# Side chains at the interface of a minibinder and a 3'-5' exonuclease

The surface covered by this minibinder, on a 3'-5' exonuclease from Betaproteobacteria, consisted of an exposed beta strand and the loops and helices around it. It offered backbone groups for hydrogen bonding and a mixture of hydrophobic, polar and charged side chains. All structures and binding effects described here were predicted by computation, not measured.

The target sequence, possibly one domain of the protein: MNPDIILPPYPGILLSHVHLVQSLQEAEQAWGTLKNADVLGFDTESKPVFFKGQQSNGPHLIQLASDTEVFLFPILHAGQTTTVVKALLESPQILKVGFGLSDDHKRLHAKLGIMPNHVLDLSRAMREKGAGDLGAKTAVAQFFGMRLQKSKKVSTSNWAASPLNERQMKYAADDAQVALLVYRKWLALKALN

The starting binder, 63 residues long: MSEAARRRYRALLREHRDAVREAKRRRRDDGSYELDLVMAGGMAIVIYNNDDDTLLRALERLL

Backbone model:
Amino acid sequence: MNPDIILPPYPGILLSHVHLVQSLQEAEQAWGTLKNADVLGFDTESKPVFFKGQQSNGPHLIQLASDTEVFLFPILHAGQTTTVVKALLESPQILKVGFGLSDDHKRLHAKLGIMPNHVLDLSRAMREKGAGDLGAKTAVAQFFGMRLQKSKKVSTSNWAASPLNERQMKYAADDAQVALLVYRKWLALKALN
Amino acid sequence: MSEAARRRYRALLREHRDAVREAKRRRRDDGSYELDLVMAGGMAIVIYNNDDDTLLRALERLL
């Protein structure tokens, strides 16, 4: 695939459909919206580590996406109660789909004691080395004929910031949701055959 | 993997042999499993699950 081919830009999710979960009430709303989903898009973000010997404190953000809404769960402290996001990630009834989730599994377990369950990682389709964006960008081009715009500045930004800015929110939300939409497109293509 | 789960797993792969080019199961350090798949169209997929039944349901949904 030639990355210099000009494709129409992927519009991504509207910010009005991205929900930053910062309160118990907002967590309950996220639960009400997501608890009966069949499949959710899933991703995390972590603040970069700058020094040898400095321990990673990530993830600092967990994203769960439906077809129409994305919920962002800031995680600022180890041991923080995360009842709703833990229940969703561990649910054997809800499939979680993402790109490159091996490190996400390790960090979630280490920081929060969460063992994500019923998870489908599309990362092997994207075996080429590169930035963490490679899988989603390649998949959006392949399945939708569009260019997912990725900013290295945003991807390497401070994900522990409180609150996240709109560029960070859109970036994180799109990353989670595109995995879901790619998965559904792939299943739909299988069903036509 | 239990004997019953192994039989169901093999039956699923046999039933869907036109769709799945490769399948390899590996144990992770935390005791969970990953299933590495290469689909007939070339897409590589990894499924992470904490137990056999959840793994088989994810596979059935996929296939």

In the starting model, the binder's third strand paired with the target's strand, and its second helix lay alongside. Each variant was built on the current lead, the best design up to that point, and compared with it.

1. D30L/Y48E/L62V changed three parts of the binder. Loop residue Asp30 had rested on target Met115. Strand residue Tyr48 had touched target His105, Val119 and Asp121, hydrogen bonding to the last two. Helix residue Leu62 had met target Trp186, its backbone bonding to Lys190. The variant's predicted affinity sank below that of the starting design. No reliable bound structure emerged. Glutamate near target Asp121 may have been repelled, but no substitution could be blamed individually.

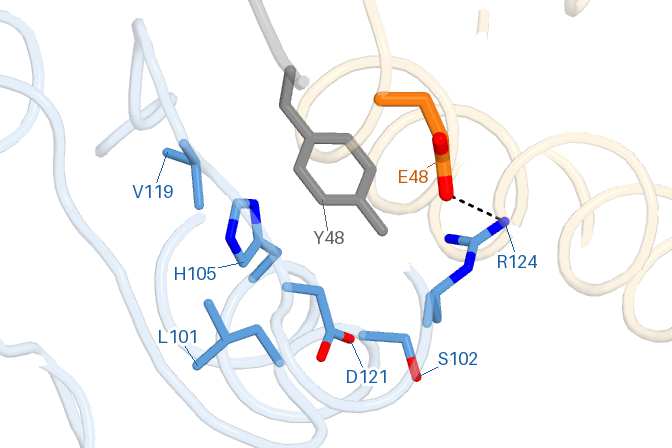
Y48E is shown near target His105, Val119 and Asp121, with the old side chain gray, the new one orange and target residues blue. These views use one predicted model apiece and draw its polar contacts as dashes; some don't hold up in repeat predictions, and the text doesn't count them.

2. In R28V/N50R/R61W, binder Arg28, on the first strand, had grazed target Ser102 and His105. Loop residue Asn50 had hydrogen bonded to target Met115 and Asn117, while helix residue Arg61 had lain against target Leu95 and bonded to the backbone of Asp38. Modelled against the target, the variant lost affinity. Its placement was uncertain, though losing the polar side chains at 50 and 61 could have cost hydrogen bonds.

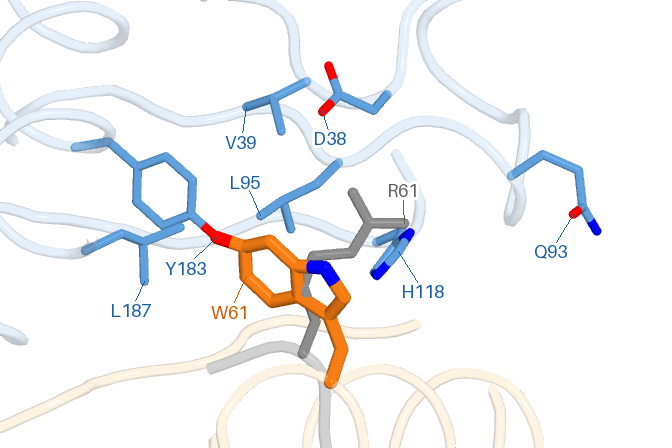
R61W is shown with target Asp38, Leu95 and His118.

3. V46H replaced a binder strand valine that paired backbone to backbone with target Asp121 and leaned on Arg124. It likely made the binder looser than the current lead. The complex could not be modelled with confidence. Valine's branched side chain favors strands, so histidine may have supported the pairing less well.

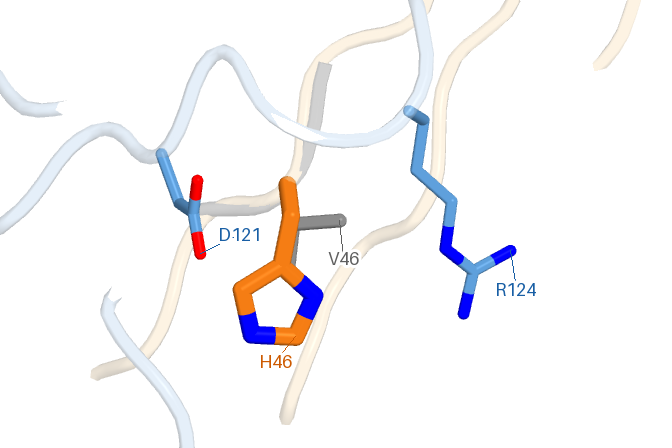
V46H, laid onto the earlier design's pose, is shown beside target Asp121 and Arg124.

4. Y48F/R57L/A58R removed the hydroxyl from binder Tyr48, a hydrogen-bond partner of target Asp121. In the binder's helix, Arg57 had bonded to the backbone of target Pro92, and Ala58 had brushed target His118. The predicted verdict for binding was impairment. New contacts were unclear, and either lost hydrogen bonds or crowding at 58 could have contributed.

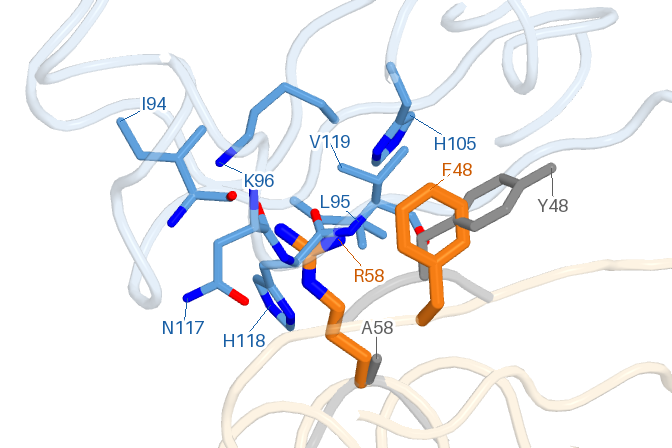
Y48F and A58R are overlaid on the earlier design's pose, near target His105, His118 and Val119.

5. A44S/L62V altered binder Ala44, which touched target Arg124 and paired with the backbone of Ala125, and shortened binder Leu62 beside target Trp186. Predicted affinity fell below the current lead's. With no dependable model of the complex, the effects of a more polar strand and a smaller helix side chain could not be separated.

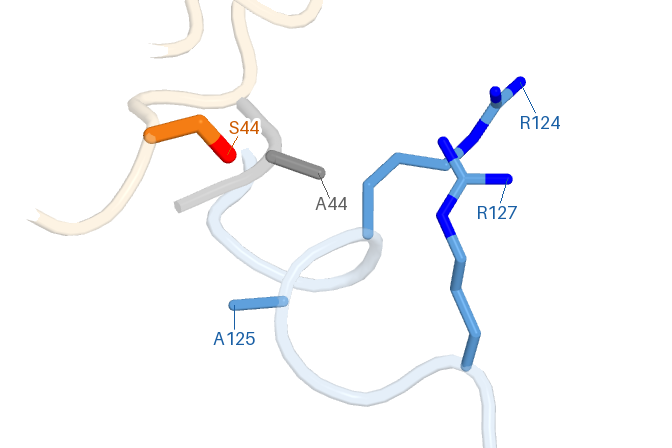
A44S is placed on the earlier design's pose, with target Arg124, Ala125 and Arg127.

6. R28Q/A58N/L62W changed binder Arg28 and Ala58, both in light contact with the target, and put a large ring in place of binder Leu62, against target Trp186. The computed result was a loss in affinity. The binding arrangement was unresolved. Tryptophan may have been too bulky, although it was never tried alone.

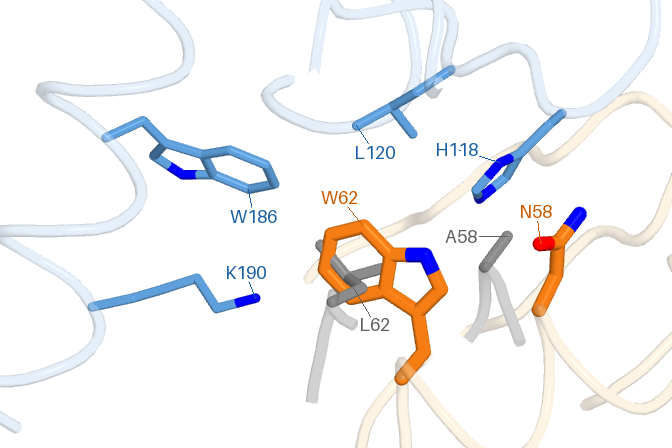
L62W and A58N are shown with target His118, Leu120, Trp186 and Lys190.

7. N50F replaced the binder's loop asparagine, whose side chain bonded to the backbone of target Met115. The binder was predicted to become looser, and its position was uncertain. Phenylalanine has no amide to offer that backbone, which plausibly explained the loss.

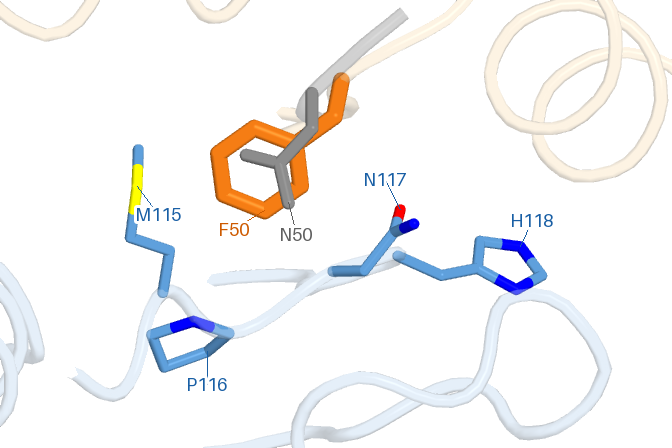
N50F is shown beside target Met115, Pro116 and Asn117.

8. I45R/I47E put charges into the binder's third strand. Ile45 had nestled against target Leu120 and Trp186, and Ile47 had skimmed target Val119 and Leu120. With both introduced, the expected verdict was impaired binding. No convincing complex resulted. Burying a charge against hydrophobic residues is costly, making this a likely but unisolated cause.

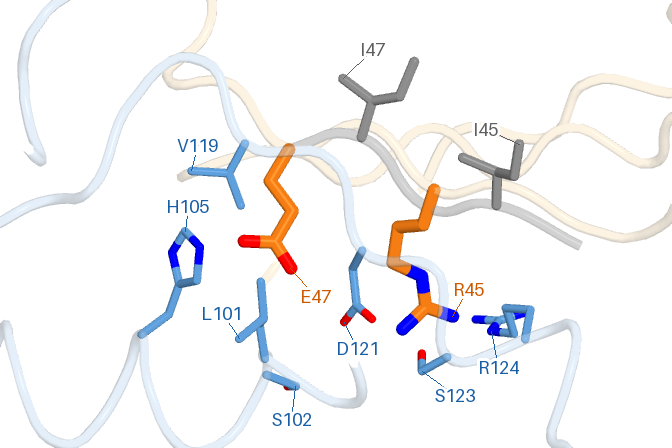
I45R and I47E are laid onto the earlier design's pose, near target Val119, Asp121 and Arg124.

9. Y48P replaced the binder tyrosine that lay against target His105 and paired with the backbone of Val119. Modelled affinity dropped below the current lead's. The new contacts could not be established, but proline lacks both an aromatic ring and a backbone NH, so packing and strand pairing probably suffered.

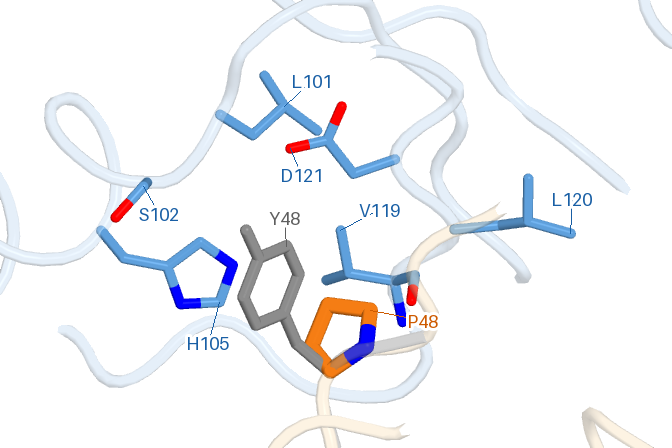
Y48P is overlaid on the earlier design's pose, with target His105, Val119 and Asp121.

10. V46H/Y48K changed the binder residues paired with target Asp121 and Val119, respectively. Assessed against the target, the variant showed a predicted loss in affinity. It had no trustworthy bound position. V46H had already fared worse alone, so lysine's contribution remained unknown.

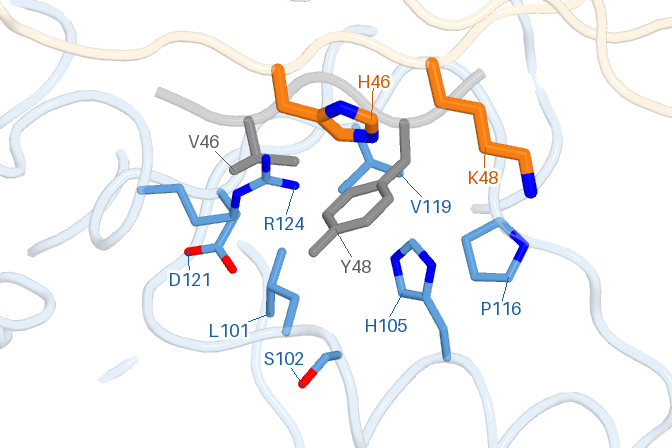
Y48K and V46H are shown with target His105, Val119, Asp121 and Arg124.

11. L63K replaced the binder's last residue, which only grazed target Lys190. This likely made a looser binder than the current lead. The model left its placement in doubt. Repulsion between the lysines was possible, but so light a contact did not clearly explain the result.

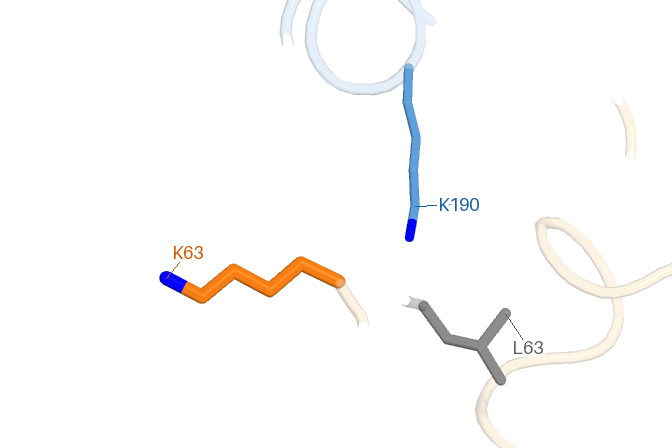
L63K is shown next to target Lys190.

12. V46N put a small polar side chain where binder Val46 met target Asp121 and Arg124. The computed verdict was impairment, with no reliable complex to inspect. Like histidine, asparagine is more polar than valine and less inclined to form strands, which could account for both results.

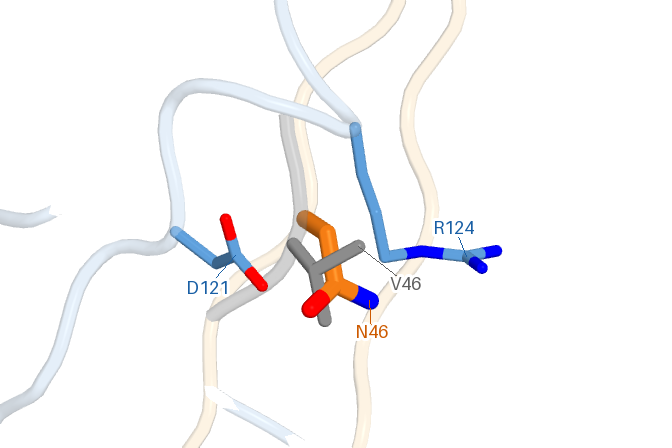
V46N is shown beside target Asp121 and Arg124.

13. I45L exchanged binder Ile45, against target Leu120 and Trp186, for its isomer. Predicted affinity rose far above the starting design's, and this variant became the current lead. Leu45 kept the same partners. Elsewhere, binder Leu62 gained contact with target Leu120, while binder Tyr48 lost its hydrogen bond to target Asp121. Moving the side chain's branch outward may have let strand and helix fit the hydrophobic patch more snugly.

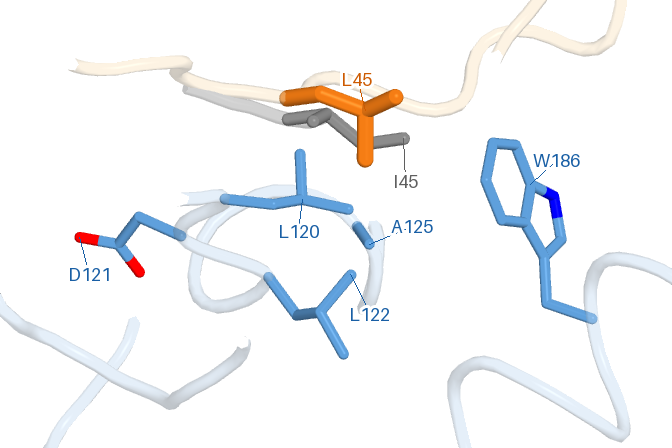
I45L is shown with target Leu120, Leu122 and Trp186.

14. R61A trimmed the binder's helix arginine, which lay against target Leu95 in the current lead. Modelled against the target, the variant showed a large loss in affinity. Ala61 made no lasting target contact, suggesting that it was too short to bridge the gap.

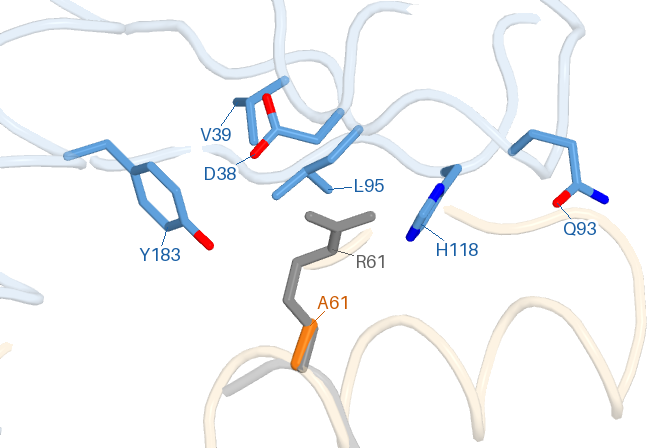
R61A is shown near target Asp38, Leu95 and His118.

15. R28Y/N49H placed rings at two lightly engaged binder positions. Arg28 had brushed target Ser102, His105 and Lys106, and Asn49 had skimmed target Asn117, His118 and Val119. The pair was predicted to make the binder much looser. No credible bound structure emerged, and the faint original contacts did not explain the size of the loss.

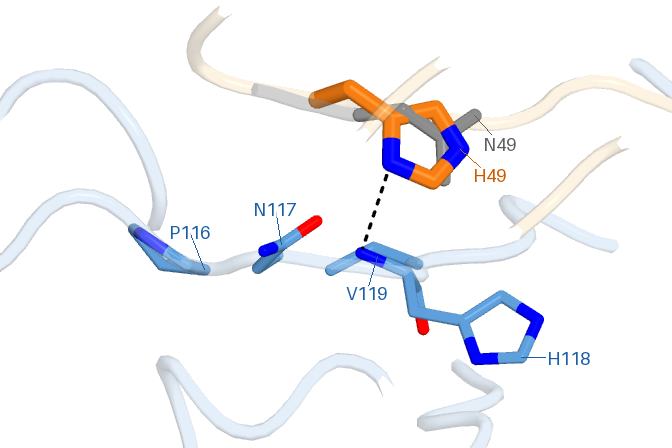
N49H is shown beside target Asn117, His118 and Val119.

16. R25F/R61E/L62V changed binder Arg25, a first-strand residue without persistent target contact, and two helix residues. Arg61 had touched target Leu95, while Leu62 had touched target Leu120 and Trp186. The predicted verdict was improvement, and all three substitutions joined I45L in the current lead. Phe25 still made no stable contact, Glu61 hydrogen bonded to target His118, and Val62 retained the contact with target Trp186 and the backbone bond to Lys190. The new hydrogen bond may have helped, but none of the three was tested alone. L62V had now appeared in both losing and winning combinations.

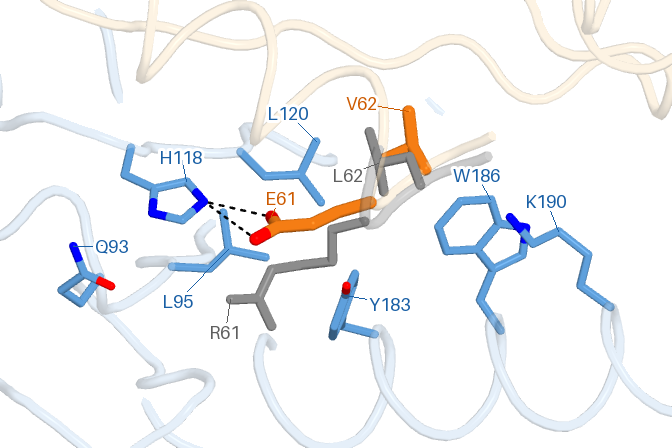
R61E and L62V are shown with target Leu95, His118, Trp186 and Lys190.

17. N49A/N50Q altered the end of the binder's third strand and the following loop. Asn49 had only skimmed the target, whereas Asn50 had hydrogen bonded to target Met115 and Asn117. Predicted affinity climbed above the current lead's, and both substitutions were carried forward. Ala49 remained in light contact. Gln50 still lay against target Met115 and Asn117 and kept its backbone bond to the latter, but its side chain now bonded to the backbone of Pro116. The longer amide may have suited this loop better, though the alanine could also have contributed.

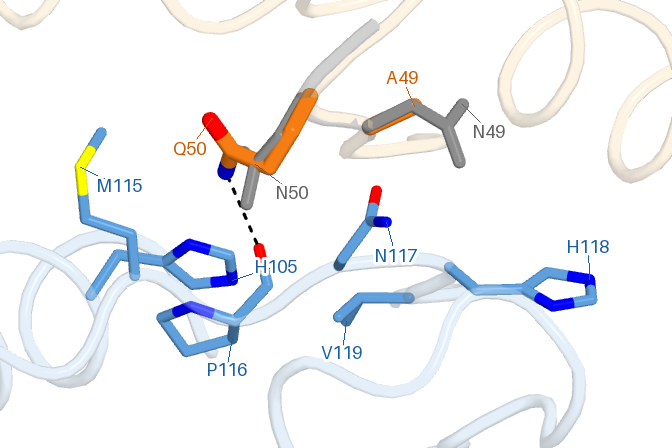
N50Q and N49A are shown with target Met115, Pro116, Asn117 and His118.

18. Q50D/E61A replaced binder Gln50, bonded to the backbone of target Pro116, and binder Glu61, bonded to target His118. The computed outcome was a large loss in affinity, and the binder could not be placed reliably. Charged aspartate cannot donate a side-chain hydrogen bond as glutamine does, and alanine had already fallen short at 61, so either could have been responsible.

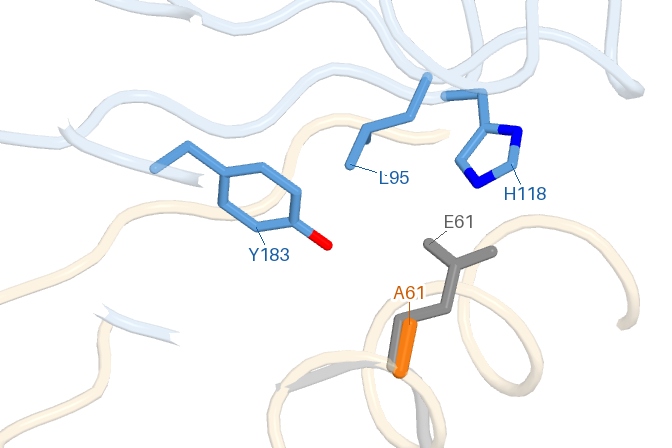
E61A is laid onto the earlier design's pose, near target Leu95, His118 and Tyr183.

The best design overall was variant 17, carrying R25F/I45L/N49A/N50Q/R61E/V62's parent substitution L62V. Its predicted binding was far better than the starting design's, and its interface was modelled with confidence.

Its sequence: MSEAARRRYRALLREHRDAVREAKFRRRDDGSYELDLVMAGGMALVIYAQDDDTLLRALEEVL

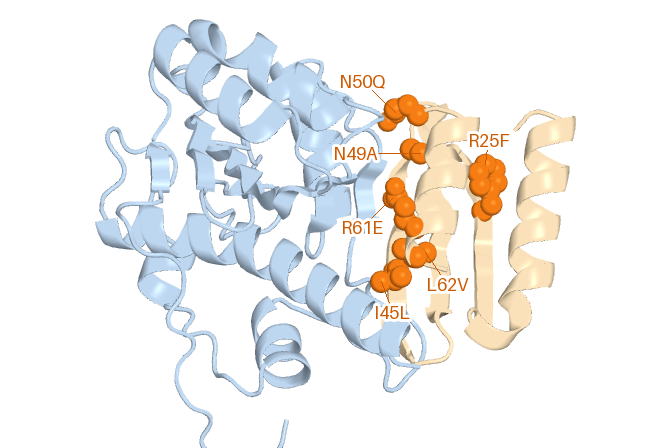
The whole final complex is shown with the target pale blue, the binder pale orange and the side chains that differ from the start as orange spheres.

Against this target, the predictions favored a paired strand supported by hydrophobic packing. Binder Val46 and Tyr48 supplied backbone bonds to target His118, Val119 and Asp121, with the tyrosine also resting on His105. Binder Met39, Met43, Leu45 and Val62 gathered around target Trp186, the last two also reaching Leu120. Leucine over isoleucine at 45 was the only gain traced to a single substitution.

Around that core, the predictions favored polar side chains with reach: an amide at binder position 50 for the backbone of the target's Met115 and Pro116, and a long residue at 61, such as glutamate directed toward target His118. Binder Arg57 also kept its bond to target Pro92. The predictions argued against histidine or asparagine at binder position 46, proline at 48, phenylalanine at 50, alanine at 61 and lysine at 63. Charges at 45, 47 and 48 also fared poorly, although they were only tried in combinations.